Antibody mutations against a halobacterial output domain

A methionine stood out from a helix in the middle of this binding site, a greasy spot on a surface otherwise rich in acidic side chains. The target was a halobacterial output domain-containing protein from Halobacteriales, possibly just one domain of it, and the binder was an antibody Fv. Nothing was tested at the bench: all structures and changes in binding came from computation.

Target sequence: MYEYELDDDEPPSEGIPMVVAAVEDCSLTEMTQLGKRIDPDALNRLLEEAPDDEMRVRFRYSGYGVSVTCDEVRVDEAPADFP

Starting Fv: VH: DVQLQESGPSLVKPSQTLSLTCSVTGDSISRGNWSWIRKFPGNRLEYMGFVISSGHVFYNPSLKSRISITRDTSKNQYYLDLNSVTTEDTATYYCANRQLSYWGQGTLVTVSA VL: DIVLTQSPATLSVTPGNSVSLSCRASQSVYRYLHWYQQKSHESPRLLIKYADKLASGIPSRFSGSGSGTDFTLSINSVETEDFGMYFCQQSFLGHSTFGGGTKLEIK

The predicted pose of the binder on its target:
Amino acid sequence: MYEYELDDDEPPSEGIPMVVAAVEDCSLTEMTQLGKRIDPDALNRLLEEAPDDEMRVRFRYSGYGVSVTCDEVRVDEAPADFP
Amino acid sequence: DVQLQESGPSLVKPSQTLSLTCSVTGDSISRGNWSWIRKFPGNRLEYMGFVISSGHVFYNPSLKSRISITRDTSKNQYYLDLNSVTTEDTATYYCANRQLSYWGQGTLVTVSA
Amino acid sequence: DIVLTQSPATLSVTPGNSVSLSCRASQSVYRYLHWYQQKSHESPRLLIKYADKLASGIPSRFSGSGSGTDFTLSINSVETEDFGMYFCQQSFLGHSTFGGGTKLEIK
């Protein structure tokens, strides 16, 4: 499991590909576009406008389970073959 | 407050390696994300690459075969090495945080025989 | 690479008047577009982040707008200290790129 603390004004959508690329040890240009998995503007608005810090969004990205809040991005091994 | 300062030679010969140091004060480089940018004659800016807090480095693909960014957290410094330079690498080199809200003063490096 | 095209290349203005500077991206960068000022013999200074967020310590006469491919930096009532170069920068996908700049000069 890998954790990355977001800066105050850093959009979560920018942090996610960067953290996953670090875990995979590859360049940002080799990453699948995040927009193919989730709308980056919608994700950012959801997390930045949530009434409290308890909003957490989870999804699969690049073979990993990604969990993101307004404060952090976590990258875990994706769950095996089920939703 | 975070401050960054570039240091290194102002003149490098073609085919040699351009090596620069960024000294950071006011924060630990191990907790931040740090970048190199250069400005060519004629006001063209180029983002060269950055290192994140884990130590992983992201490079501009056009430079990937020639560039290395490293850090020494005990000295609170990070470094740029650019191999096999040509006169086209003449530029003012800046260090900055990844979000580019803190910049060093810049250092002009001239590549000339 | 995402190409950022800034226009005009040079903008002449009398202090006290308002201006708008344009940055157009070759493909959508959503809201990941930032604006910088660079005066002679100085380092770049962040003005606007994420299209419309005013950076710390920047006067409120500066503002940004836009999303996707078309972005604008506006300066209301230009002051003499505002003359210099202005650059846009995108941080959306791949490596970051900069626009070619707009020179703001006294008319």
């Amino acid at each position: 499991m890998y954790e990355y603390e977001l800066d105050d004004d850093e959009p979560p959508s920018e942090g996610i590909p960067m953290v996953v690329a670090a875990v995979e040890d590859c360049s940002l240009t080799e990453m699948t576009q995040l927009g193919k998995r989730i709308d980056p503007d919608a994700l950012n608005r959801l997390l930045e406008e949530a009434p409290d810090d308890e909003m957490r969004v989870r999804f699969r990205y690049s073979g990993y389970g990604v969990s993101v809040t307004c404060d952090e991005v976590r990258v875990d091994e994706a769950p095996a073959d089920f939703p | 407050d975070v401050q960054l300062q570039e240091s290194g030679p102002s003149l490098v010969k073609p085919s040699q390696t351009l090596s620069l140091t960024c000294s950071v004060t006011g924060d630990s480089i191990s907790r931040g994300n740090w970048s190199w940018i250069r400005k060519f004659p004629g006001n063209r800016l180029e983002y060269m690459g950055f290192v994140i807090s884990s130590g992983h480095v992201f490079y501009n693909p056009s430079l990937k075969s020639r560039i290395s960014i490293t850090r020494d957290t005990s000295k609170n410094q990070y470094y740029l090495d650019l191999n096999s330079v040509t006169t086209e690498d003449t530029a003012t080199y800046y260090c900055a945080n990844r979000q580019l809200s803190y910049w060093g003063q810049g250092t002009l490096v001239t590549v000339s025989a | 690479d995402i190409v950022l095209t800034q226009s005009p290349a040079t903008l002449s203005v009398t202090p006290g008047n308002s201006v708008s500077l344009s940055c157009r991206a070759s493909q959508s960068v959503y809201r990941y577009l930032h604006w910088y000022q660079q005066k002679s013999h100085e380092s770049p200074r962040l003005l606007i982040k994420y299209a419309d967020k005013l950076a710390s310590g920047i006067p409120s006469r500066f503002s940004g707008s836009g999303s996707g491919t078309d972005f604008t930096l506006s300066i209301n009532s230009v002051e003499t200290e505002d003359f210099g170069m202005y650059f846009c920068q995108q941080s959306f996908l791949g490596h970051s790129t900069f626009g070619g700049g707009t020179k703001l000069e006294i008319k």

Residues are numbered sequentially along each chain, and antibody residues are marked VH or VL. In the starting model, the target's methionine, M18, was covered by VH F50, I52, F58 and R98. VH R98 also formed salt bridges with target E10 and E14, while VL Y50 and S91 hydrogen-bonded to E14. Each mutant was built on the current lead, initially this Fv, and compared with it.

1. VL Q27S shortened a CDR-L1 glutamine that had no steady contact with the target. Predicted binding was about the same, and the mutation was not kept. The serine made no contact either, which probably explains why it mattered so little, although some new packing appeared elsewhere.

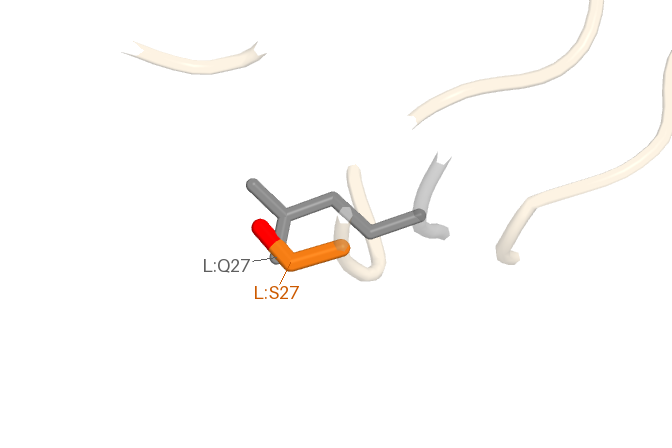
VL Q27S, with no target residue near enough to draw; close-ups show the old side chain in gray, the new one in orange and target residues in blue. Only one of the repeated predictions is pictured each time, with dashes for its possible hydrogen bonds; the discussion ignores those that don't recur across predictions.

2. VL G94A added a methyl group to a CDR-L3 glycine that just brushed target L28. This mutant was predicted to bind far worse and was dropped. The model could not place it confidently on the target. Glycine fits tight spaces and allows backbone angles that other residues resist, and either property might have been needed here.

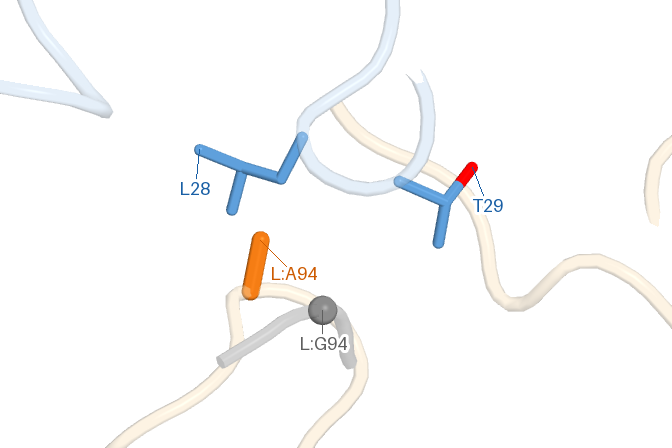
VL G94A laid onto the earlier design's pose, beside target L28 and T29.

3. VL G94R put a long, positively charged side chain at the same spot beside target L28. Predicted binding fell far below that of the lead, which stayed in place. Again there was no reliable pose. A positive charge might seem to suit an acidic target, but it probably could not help where even alanine was poorly tolerated.

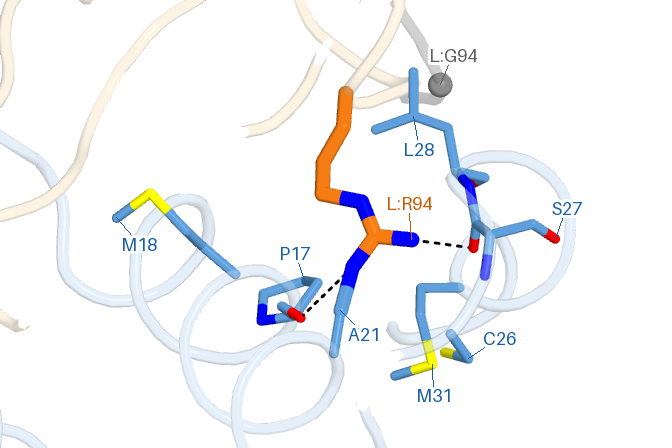
VL G94R with target residues including M18, A21 and L28.

4. VL H95Y replaced the next residue in CDR-L3, a histidine that grazed target T29. The mutant was predicted to bind better and became the current lead. The tyrosine packed against both L28 and T29, and VH F58 gained contact with target A22. The larger ring probably covered a surface that histidine had barely reached.

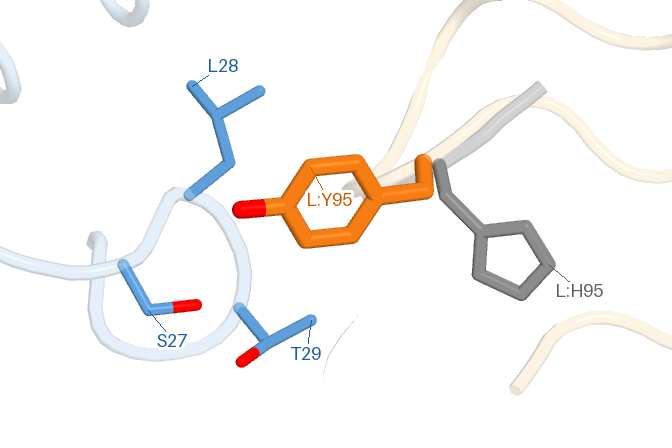
VL H95Y with target S27, L28 and T29.

5. VH H56L exchanged a CDR-H2 histidine, which rested on target A22 and D25, for an aliphatic residue. Far worse binding was predicted, so the histidine stayed. Leucine touched target Y2 instead, and contacts shifted in both chains, with VH F58 losing target A21. A flat, polar ring may have suited the boundary between an alanine and an aspartate better than a branched hydrocarbon did.

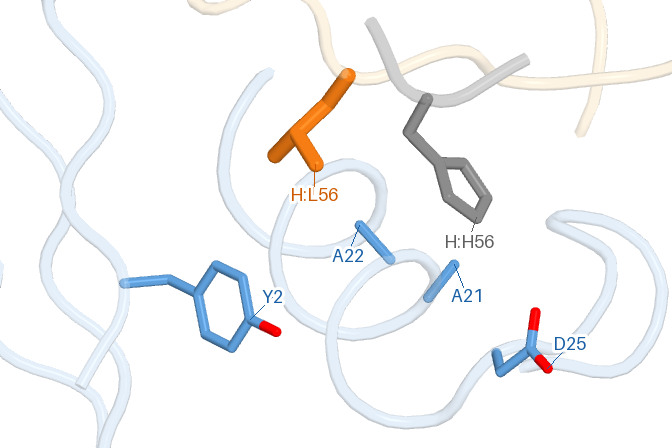
VH H56L with target Y2, A21, A22 and D25.

6. VL G94F introduced an aromatic ring at the glycine, which now lightly touched target L28 and T29. It was predicted to bind far worse than the current lead and was discarded, with no trustworthy pose to inspect. Small, charged and aromatic replacements had all fared alike, suggesting a need for glycine itself.

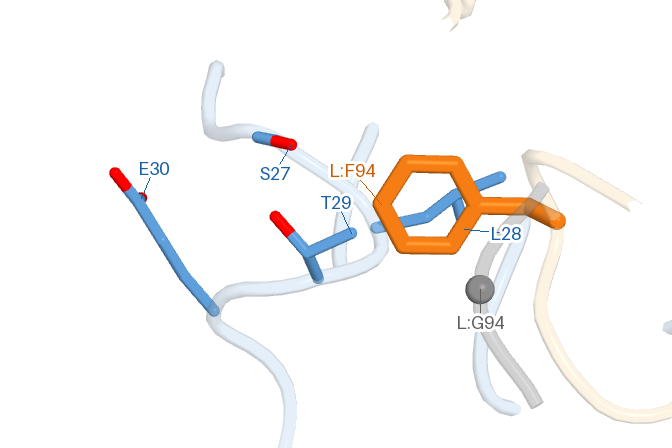
VL G94F laid onto the earlier design's pose, near target S27, L28, T29 and E30.

7. VL Y30F removed the hydroxyl from a CDR-L1 tyrosine that packed against target P40. The prediction was for far worse binding, and tyrosine was retained. Phenylalanine only skimmed P40. The hydroxyl had shown no hydrogen bond to the target, so the contacts did not explain the size of the loss.

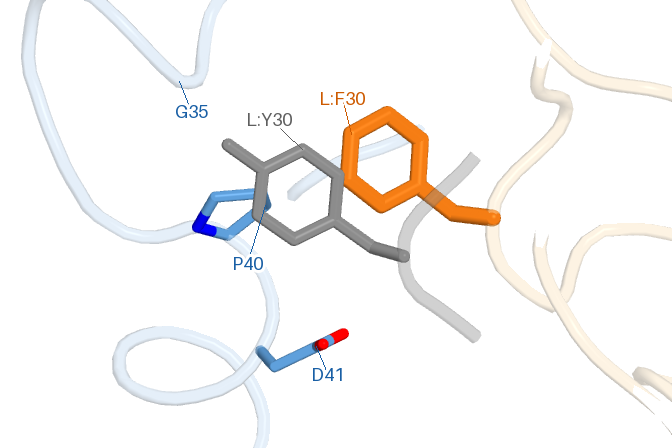
VL Y30F with target G35, P40 and D41.

8. VL K49N neutralized a framework lysine that formed a salt bridge with target D9. Predicted binding hardly moved, and the lead was unchanged. Asparagine had no lasting contact with the target. The bridge was probably worth little, as is common when water competes for both charges.

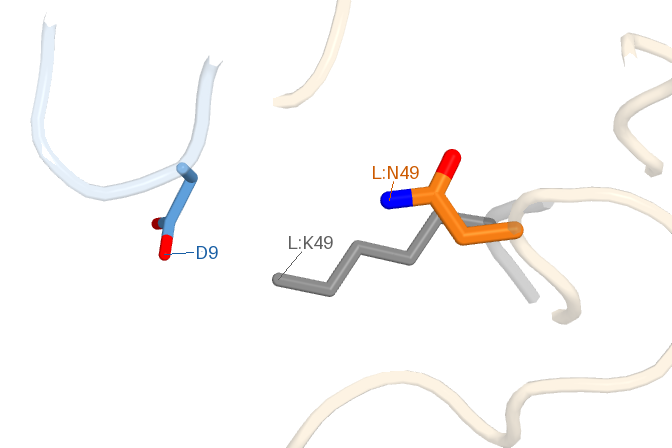
VL K49N with target D9.

9. VL F92Y added a hydroxyl to a CDR-L3 phenylalanine in slight contact with target Q33 and P40. Better binding was predicted, and this mutant took over as lead, with VL H95Y carried along. The tyrosine packed on Q33 and hydrogen-bonded to the backbone of target G35, against which VL Y30 now packed too. A polar tip apparently helped the side chain engage this polar stretch.

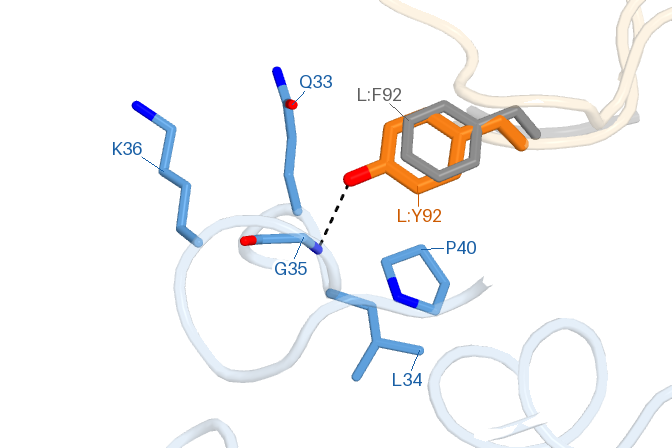
VL F92Y with target residues including Q33, G35 and P40.

10. VL Y92D swapped that tyrosine, with its contacts to target Q33 and G35, for a short acidic residue. The mutant was predicted to bind about equally well and was not adopted. Aspartate hydrogen-bonded to Q33, as did the backbone of VL S28, while VL Y30 lost contact with target D41. The new bonds may have made up for the old contacts, implying that neither the ring nor the G35 bond was essential.

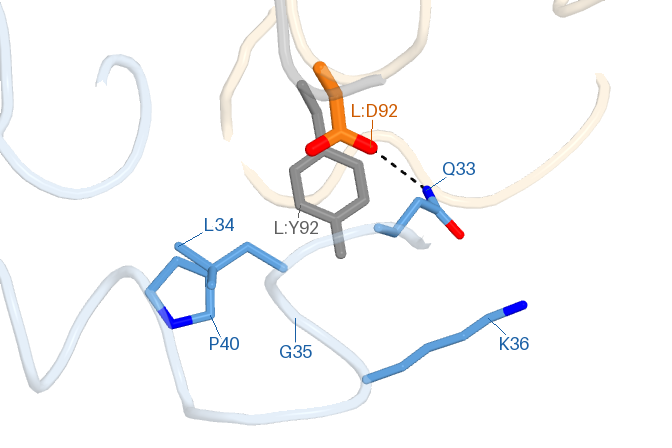
VL Y92D with target residues including Q33, G35 and K36.

11. VH F50H placed a smaller, more polar ring in CDR-H2, where phenylalanine packed on target M18 and L28. It was predicted to bind worse and was set aside. Histidine kept M18 but lost L28, and contacts gained elsewhere did not compensate. These greasy target side chains probably favored a fully nonpolar partner.

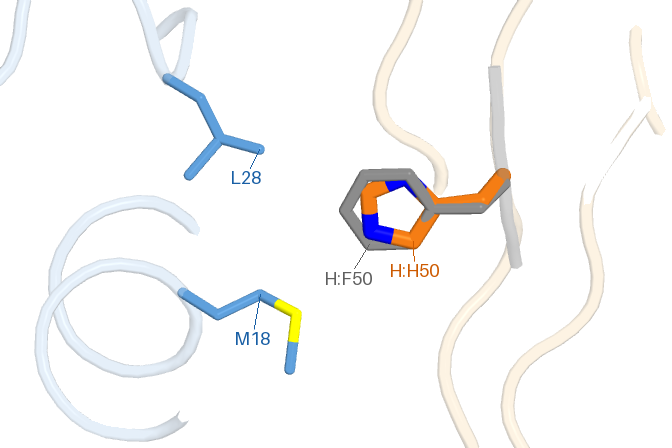
VH F50H with target M18 and L28.

12. VH S101R brought a positive charge to a CDR-H3 position with no stable target contact. The model predicted no real change in binding, so serine remained. Arginine did form a salt bridge with target D9, and VH Q99 gained a hydrogen bond to target E14. As with VL K49N, pairing with D9 seemed to count for little.

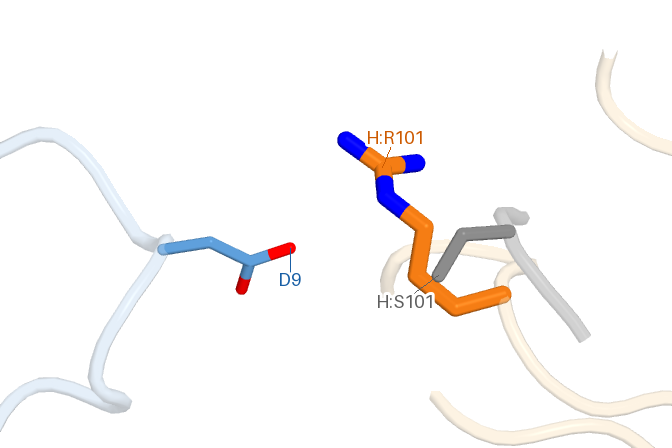
VH S101R with target D9.

13. VL Y92G deleted the side chain that packed on target Q33 and bonded to the G35 backbone. Predicted binding was worse, and tyrosine stayed. Glycine had no steady contact, VL Q27 lost a hydrogen bond it had by then formed with Q33, and VL Y30 lost target D41. Together with the other variants here, this suggested that the position benefited from a side chain able to hydrogen-bond to this part of the target.

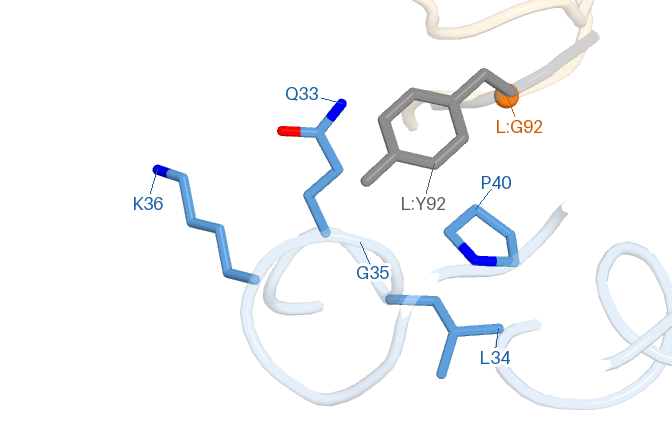
VL Y92G with target residues including Q33, L34 and G35.

14. VH Q99M replaced a CDR-H3 glutamine lying against target E10 with a nonpolar residue of similar length. The two designs were predicted to bind much alike, and glutamine was kept. Methionine packed on E10 as well, so reach may have mattered more than polarity.

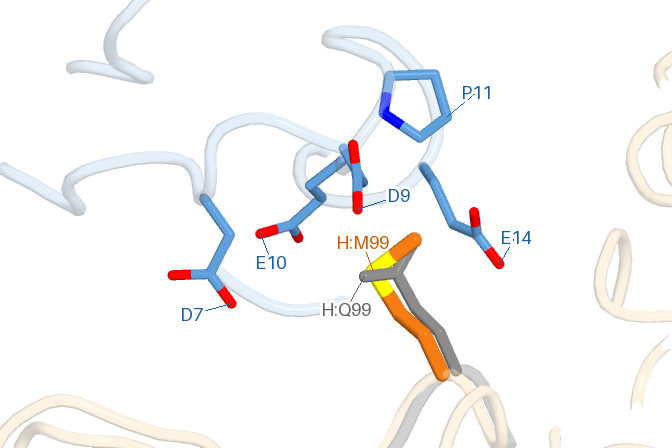
VH Q99M with target residues including D9, E10 and E14.

15. VL Y32L changed a CDR-L1 tyrosine that hydrogen-bonded to target S13 and N44 and packed on E14 and P40. This mutant was predicted to bind better and became the lead. Leucine touched those residues and D41 only lightly, and VL Y50 lost its packing on E14. However, the VL R31 backbone bonded to target D41, VL K53 formed a salt bridge with target E48, and VH R98 bonded to the E14 backbone. The smaller side chain may have let its neighbors settle closer.

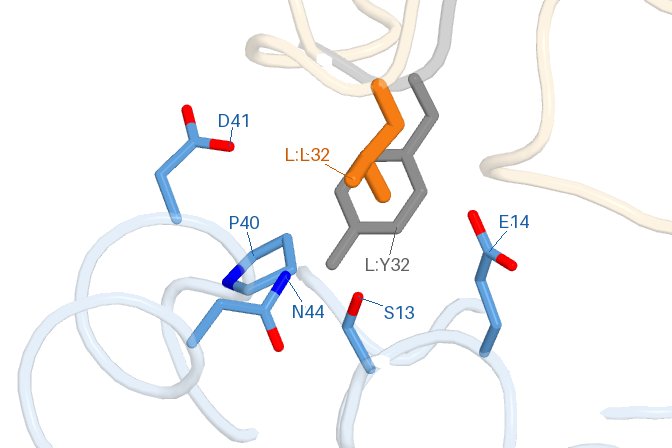
VL Y32L with target S13, E14, P40, D41 and N44.

The best design carried VL H95Y, F92Y and Y32L, with VH unchanged. It had a confidently modelled interface and was predicted to bind far better than the starting Fv.

Final Fv: VH: DVQLQESGPSLVKPSQTLSLTCSVTGDSISRGNWSWIRKFPGNRLEYMGFVISSGHVFYNPSLKSRISITRDTSKNQYYLDLNSVTTEDTATYYCANRQLSYWGQGTLVTVSA VL: DIVLTQSPATLSVTPGNSVSLSCRASQSVYRLLHWYQQKSHESPRLLIKYADKLASGIPSRFSGSGSGTDFTLSINSVETEDFGMYFCQQSYLGYSTFGGGTKLEIK

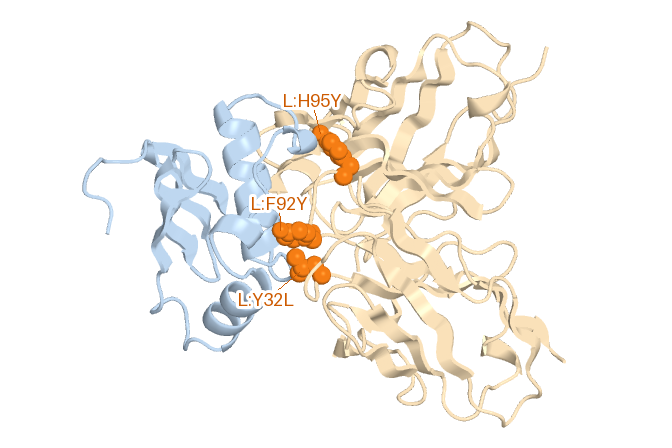
The final complex, with the target in pale blue, the Fv in pale orange and side chains that differ from the start as orange spheres.

For this target, the predictions favored nonpolar aromatic cover over M18 and L28, supplied by VH F50 and the unmutated F58, with histidine at VH 56 beside target A22 and D25. They favored tyrosine at VL 95 over target L28 and T29, tyrosine at VL 30 against target P40, a hydrogen-bonding residue such as tyrosine or aspartate at VL 92 near target Q33, and leucine over tyrosine at VL 32. VH R98, VL Y50 and VL S91 supplied polar partners for target E10 and E14, though none was mutated. Salt bridges to target D9 offered little predicted gain. The changes to avoid were adding a side chain at VL G94, removing the VL Y30 hydroxyl, leucine at VH 56, histidine at VH 50 and glycine at VL 92.